# Substitutions in a minibinder against an MmcQ/YjbR family protein

The binder covers a surface of strands and adjoining loops, where aromatic and aliphatic side chains lie among charged ones. This surface belongs to the target, an MmcQ/YjbR family DNA-binding protein from Budviciaceae.

Target sequence: MDKQDCIKYCLTQVGSVHDYQPLWEADRVKVGGKIFAILSDLNGRPCISLKCSPALAERLRDEYQDIIPGYHLNKALWNTLFLDGTLEGTLIKNMIDISYQEVRALLPAYVKKSLAAGESSKAIQ

Starting binder, 87 residues: MINFSFASDKLKKAKEKSISNNLEPLIEVLKSMSNDEIYSDLSKLFSAEQLKEIADDLKFNLEDVSEGYREVSLIIIGAIRDYLAKQ

Here is the predicted structure of the unmutated complex.
Amino acid sequence: MDKQDCIKYCLTQVGSVHDYQPLWEADRVKVGGKIFAILSDLNGRPCISLKCSPALAERLRDEYQDIIPGYHLNKALWNTLFLDGTLEGTLIKNMIDISYQEVRALLPAYVKKSLAAGESSKAIQ
Amino acid sequence: MINFSFASDKLKKAKEKSISNNLEPLIEVLKSMSNDEIYSDLSKLFSAEQLKEIADDLKFNLEDVSEGYREVSLIIIGAIRDYLAKQ
Repeated sequence: MDKQDCIKYCLTQVGSVHDYQPLWEADRVKVGGKIFAILSDLNGRPCISLKCSPALAERLRDEYQDIIPGYHLNKALWNTLFLDGTLEGTLIKNMIDISYQEVRALLPAYVKKSLAAGESSKAIQ
Repeated sequence: MINFSFASDKLKKAKEKSISNNLEPLIEVLKSMSNDEIYSDLSKLFSAEQLKEIADDLKFNLEDVSEGYREVSLIIIGAIRDYLAKQ
């Protein structure tokens, strides 16, 4: 998956919004105003930065050379995944799903209720 | 990366010395600058409206950045909000 494939997949999540932060020169995807995915380049390599539990973040770094501690991010919670290496698209999609759910879980209750209503409408279809 | 390509020579040199997770050179230069100097550098590339939006966004997502980036963000937020409050 390239950066555009990752943005496209992120935008399948209910309530997801893509923007660009010109100060950081990064594409971001948010839910309820909170960032759950950051698309950038590190040393000329395209990457996605994603949030997960500290235990999972550590295990992924140990298992995959192309997963490093989140660049410029809280390294206990964020990993950076290189997109030009050996990481499978299914792993990247799973990590996007995890990041979305981790960030969504931290939103105010009224925002989460609004997102759940949108999911119910999507599920009826 | 923080975009200081527009910045004064002092900030450019500090950014060049700030490699990987070591932001101390950049933080040191920013701490030596007044809020007006920081705003002046930022205003070369961003409108007042854009800088207000940048400051609000940095504040809202502050807990997710590294400790070094949190410190940089707080200095930038402070400079933007201080200037705009005096308009």

All structures and binding outcomes here are computed, and none comes from a measurement. Each variant is made from, and compared with, the best design so far.

## 1. Positions 5 and 60

Binder loop residue S5 has no steady contact, while F60 in helix 4 rests against target G33 and K34. What follows from S to K at position 5 with F to D at position 60?

Result: Predicted affinity is much higher, and both substitutions are kept. K5 forms a salt bridge with target E25 and a backbone hydrogen bond with target L23, while D60 only grazes K34. The loop may be better anchored, but neither substitution is tested alone.

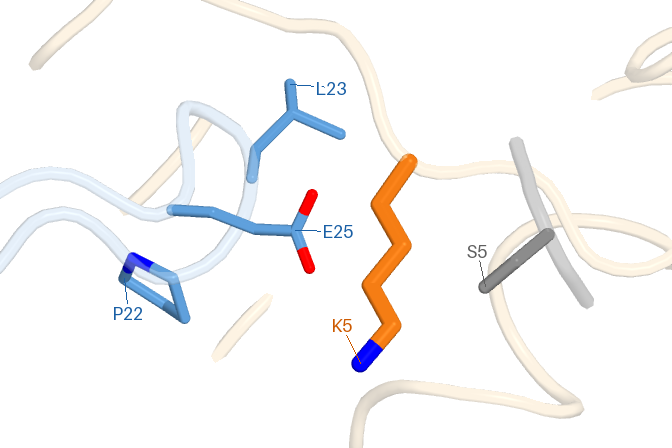
S to K at position 5, old binder overlaid on the new pose, with the old side chain gray, the new orange and target P22, L23 and E25 blue. Here and below, any dashes link polar atoms that lie close in one sampled model; a bond that most other predictions lack is treated as absent in the text.

## 2. Position 3

Binder loop residue N3 pairs its backbone with target W24. What does N to K at position 3 do?

Result: The substitution is predicted to be tolerated, but is not kept. K3 meets target E25 and retains the backbone bond, which plausibly needs no particular side chain.

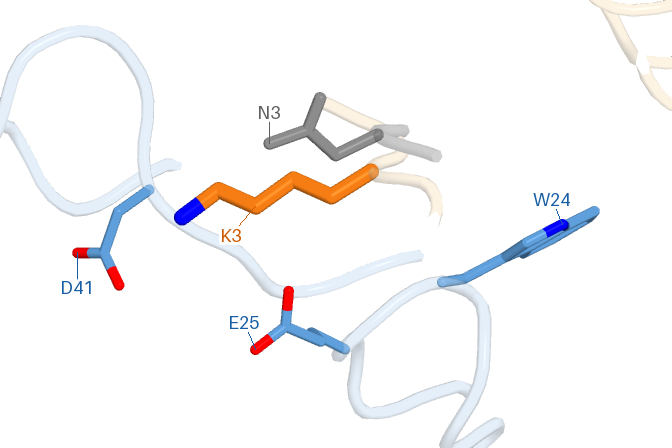
N to K at position 3, with target W24, E25 and D41.

## 3. Positions 4 and 23

Binder loop residue F4 touches target L23, and the binder's own L23, in helix 2, touches target H72. How does F to L at position 4 fare with L to A at position 23?

Result: The pair is expected to hurt greatly. L4 touches target L23 and W24, while A23 loses steady contact. Either smaller side chain could be responsible.

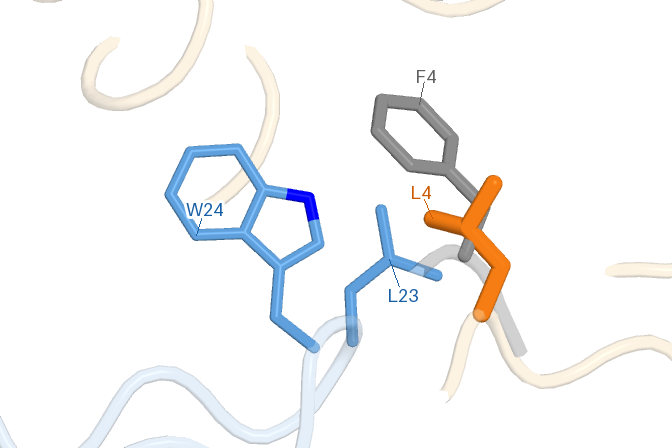
F to L at position 4, with target L23 and W24.

## 4. Positions 2 and 69

Binder loop residue I2 sits among target W24, I38, H72 and L73, and Y69 in helix 5 also meets H72. What about I to L at position 2 with Y to R at position 69?

Result: Predicted affinity is much lower. L2 misses target I38, R69 adds target W24, and binder M1 loses contacts. The N-terminus may fit less well, though the two effects cannot be separated here.

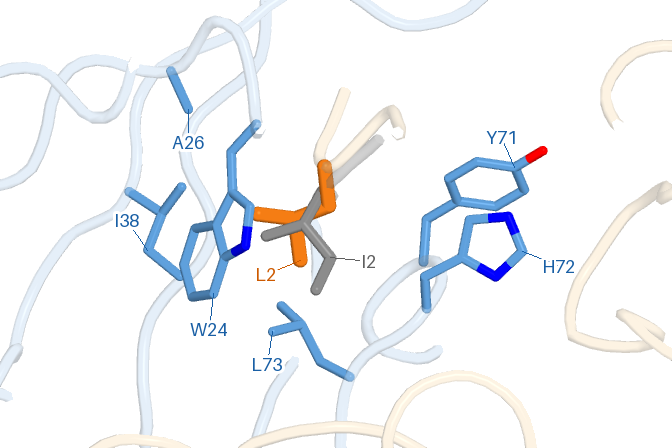
I to L at position 2, with target W24, I38, H72 and L73.

## 5. Position 19

Binder loop residue I19 brushes target Y71. What comes of I to T at position 19?

Result: This is expected to help, and T19 is carried forward. It only skims target Y71 and H72, so the contacts do not explain the gain.

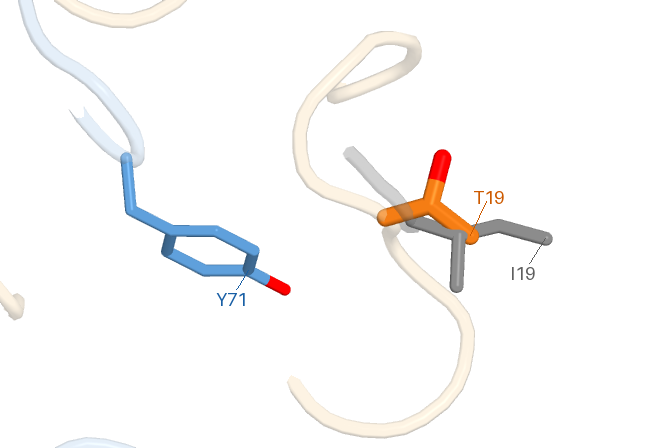
I to T at position 19, with target Y71.

## 6. Positions 1 and 23

Binder M1 lies against target L42, C47 and Y71, its backbone bonding to S40 and S49. Binder L23 grazes target H72. How does M to R at position 1 fare with L to K at position 23?

Result: Together they are predicted to be damaging. R1 hydrogen-bonds to target D41 and K23 to target H72, but R1 leaves C47. The polar gains may not repay lost nonpolar packing.

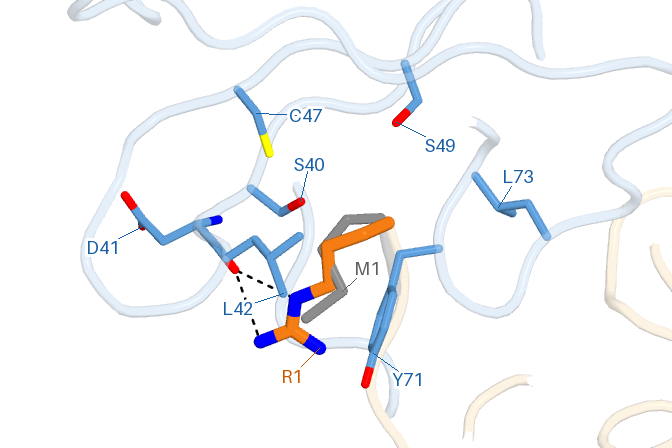
M to R at position 1, with target S40, D41, L42, C47, S49 and Y71.

## 7. Position 58

Binder L58 in helix 4 presses against target L23 and W24. What does L to M at position 58 do?

Result: Predicted affinity falls sharply. M58 keeps target L23 but loses W24, suggesting that leucine's branched shape matters as well as its hydrophobicity.

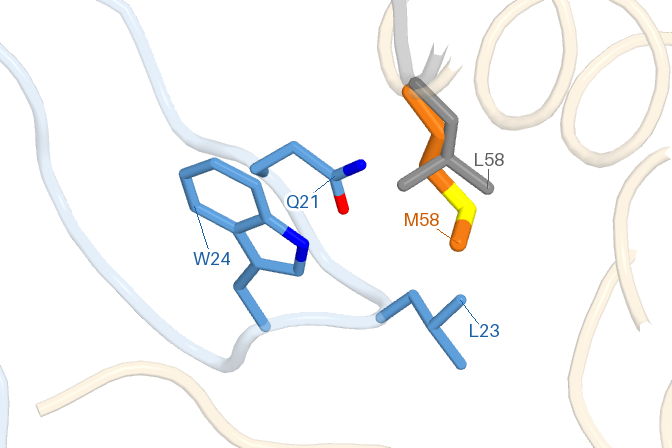
L to M at position 58, with target Q21, L23 and W24.

## 8. Position 58

How does L to H at position 58 affect the same contact with target L23 and W24?

Result: Histidine is predicted to be highly damaging. It makes no steady contact, probably because a polar ring suits this nonpolar patch poorly.

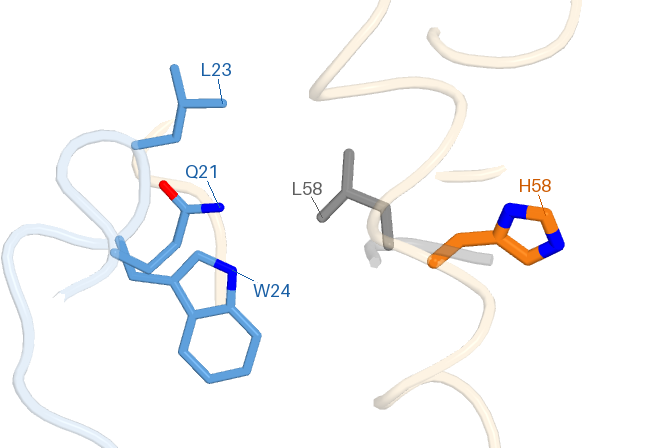
L to H at position 58, with target Q21, L23 and W24.

## 9. Position 64

Binder D64 in helix 4 forms a salt bridge with target K51 and hydrogen bonds with N74 and W78. What follows from D to H at position 64?

Result: Predicted affinity is about the same, and D64 stays. H64 loses the bridge and the W78 hydrogen bond. Its remaining backbone bond to N74 and packing against W78 may suffice.

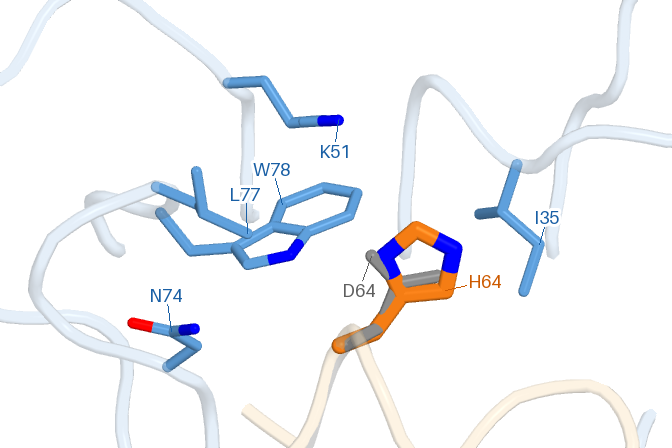
D to H at position 64, with target K51, N74 and W78.

## 10. Position 2

Binder I2 touches target W24, I38, H72 and L73, and its backbone bonds to Y71 and H72. What does I to L at position 2 do alone?

Result: It is expected to hurt. L2 loses I38 and both backbone bonds, so moving the side chain's branch point seems to spoil the fit.

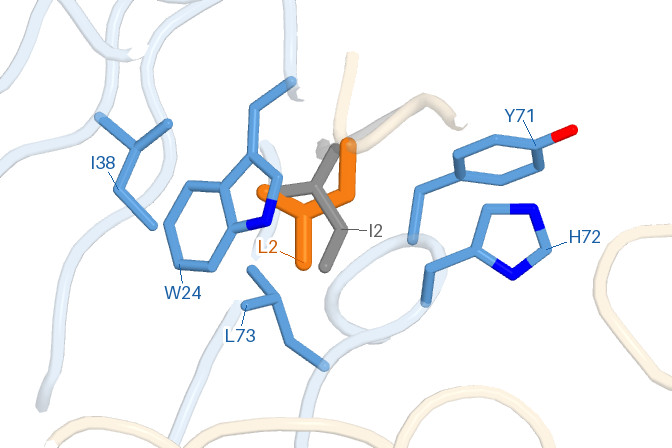
I to L at position 2, with target W24, I38, Y71, H72 and L73.

## 11. Position 69

Binder Y69 leans on target H72 and hydrogen-bonds to it. What about Y to A at position 69?

Result: Alanine is predicted to be advantageous and is kept. A69 still touches H72, while binder S20 and D64 gain backbone hydrogen bonds to target K75 and W78, respectively. Less bulk may let this target loop settle against the binder.

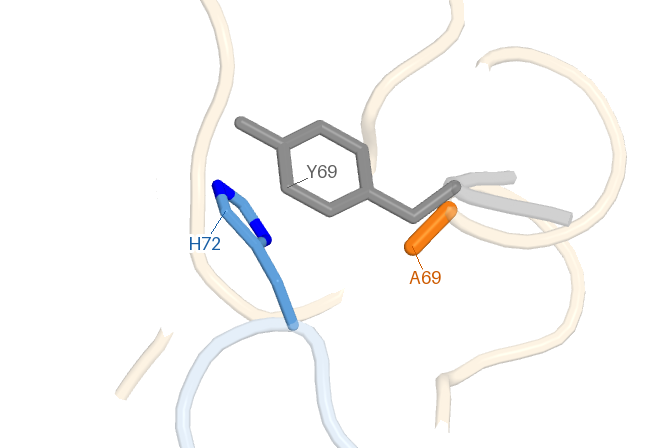
Y to A at position 69, with target H72.

## 12. Position 57

Binder D57 in helix 4 hydrogen-bonds to target Q21 and forms a salt bridge with R28. How does D to E at position 57 fare?

Result: Predicted affinity is lower. E57 keeps the bridge but loses Q21, and the longer side chain brings its charge near target D19, which probably repels it.

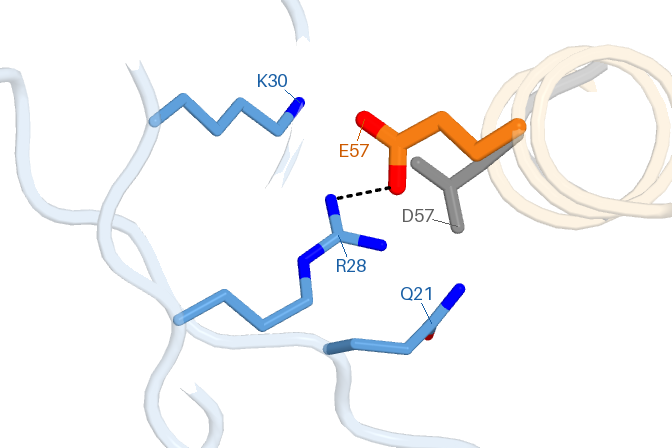
D to E at position 57, with target Q21, R28 and K30.

## 13. Position 76

Binder I76 in helix 5 just reaches target L23. What comes of I to V at position 76?

Result: Valine is predicted to be tolerated, though I76 stays. The contact remains faint, so one carbon fewer likely matters little.

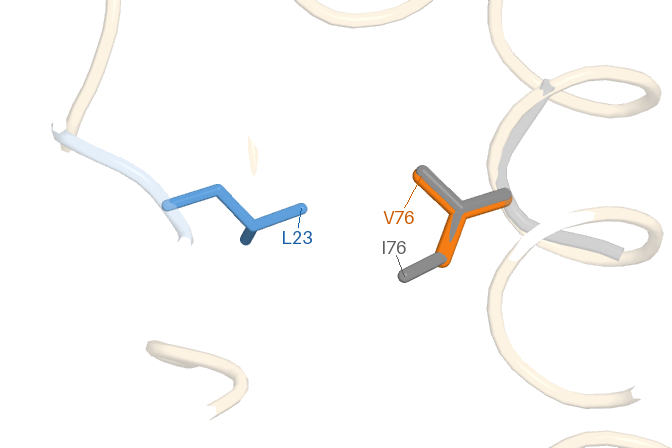
I to V at position 76, with target L23.

## 14. Position 3

Besides its backbone bond to target W24, binder N3 now rests against that residue and hydrogen-bonds to E25. What does N to K at position 3 do in this setting?

Result: Predicted affinity is essentially unchanged, and N3 stays. K3 keeps the backbone bond and adds a hydrogen bond to target D41, while binder K5 loses its salt bridge. Gains and losses may cancel.

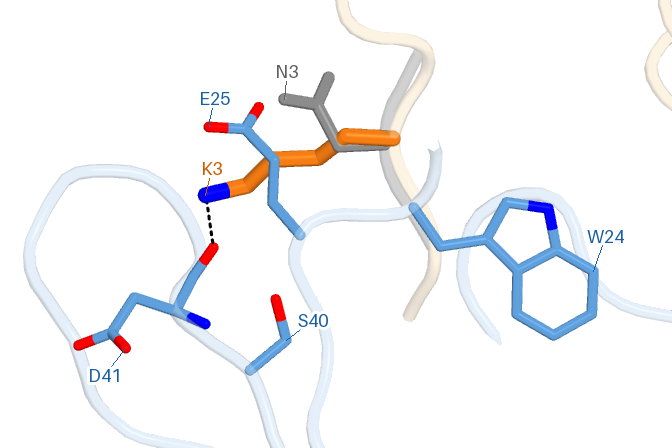
N to K at position 3, with target W24, E25, S40 and D41.

## 15. Position 2

Binder I2 contacts target W24, I38, H72 and L73 and pairs its backbone with Y71. What follows from I to F at position 2?

Result: The substitution is predicted to be damaging. Like leucine, phenylalanine loses I38 and the Y71 bond, which suggests a site shaped for isoleucine.

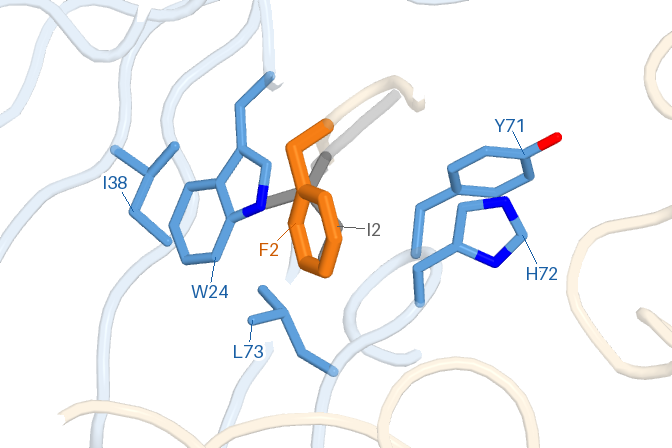
I to F at position 2, with target W24, I38, Y71, H72 and L73.

## 16. Position 58

With binder L58 still against target L23 and W24, how does L to S at position 58 fare?

Result: Serine is expected to hurt badly. It has no steady contact, and binder K5 loses its backbone bond to target L23. A small polar side chain probably leaves the patch uncovered.

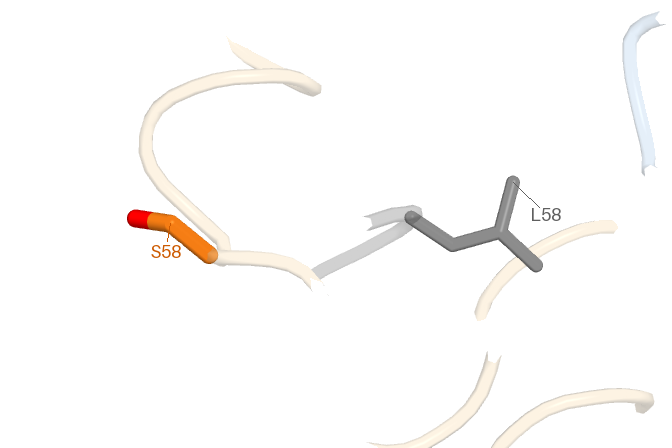
L to S at position 58, old binder overlaid on the new pose, with no target residue near enough to draw.

## 17. Position 4

Binder F4 lies against target L23. What does F to P at position 4 do?

Result: Predicted affinity is far lower. P4 still touches that leucine, but binder M1 loses contacts with target S40, L42 and C47. Proline's constrained backbone may redirect the N-terminus.

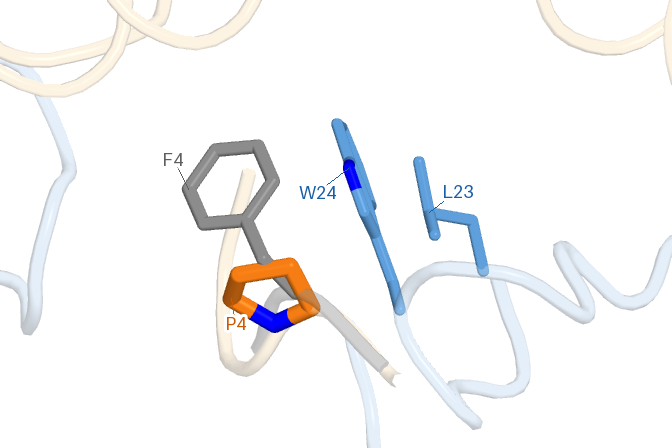
F to P at position 4, with target L23 and W24.

## What this target wants from a binder

The best design overall is variant 11: MINFKFASDKLKKAKEKSTSNNLEPLIEVLKSMSNDEIYSDLSKLFSAEQLKEIADDLKDNLEDVSEGAREVSLIIIGAIRDYLAKQ

It carries S to K at position 5, I to T at position 19, F to D at position 60 and Y to A at position 69. Its predicted affinity is far higher than the starting binder's, and its interface is modelled with confidence.

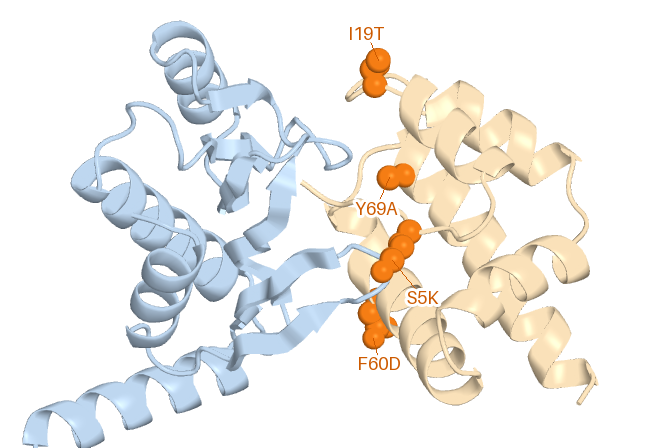
The final complex, target pale blue and binder pale orange, with side chains that differ from the start as orange spheres.

The predictions favor an interface carried by the binder's N-terminal loop and helix 4. They prefer isoleucine at position 2, reaching target I38, leucine at 58, covering target L23 and W24, and the short acid aspartate at 57, beside target Q21 and R28. Small alanine suits position 69 and threonine suits 19. Binder K5 and D60 are supported only as a pair, and the case for keeping binder M1 and L23 also rests on paired substitutions.

Positions 3, 64 and 76 tolerate the replacements tried. The predictions argue against proline at 4, glutamate at 57, polar residues at 58, and even the other hydrophobic side chains tried at 2 and 58, where shape appears to count.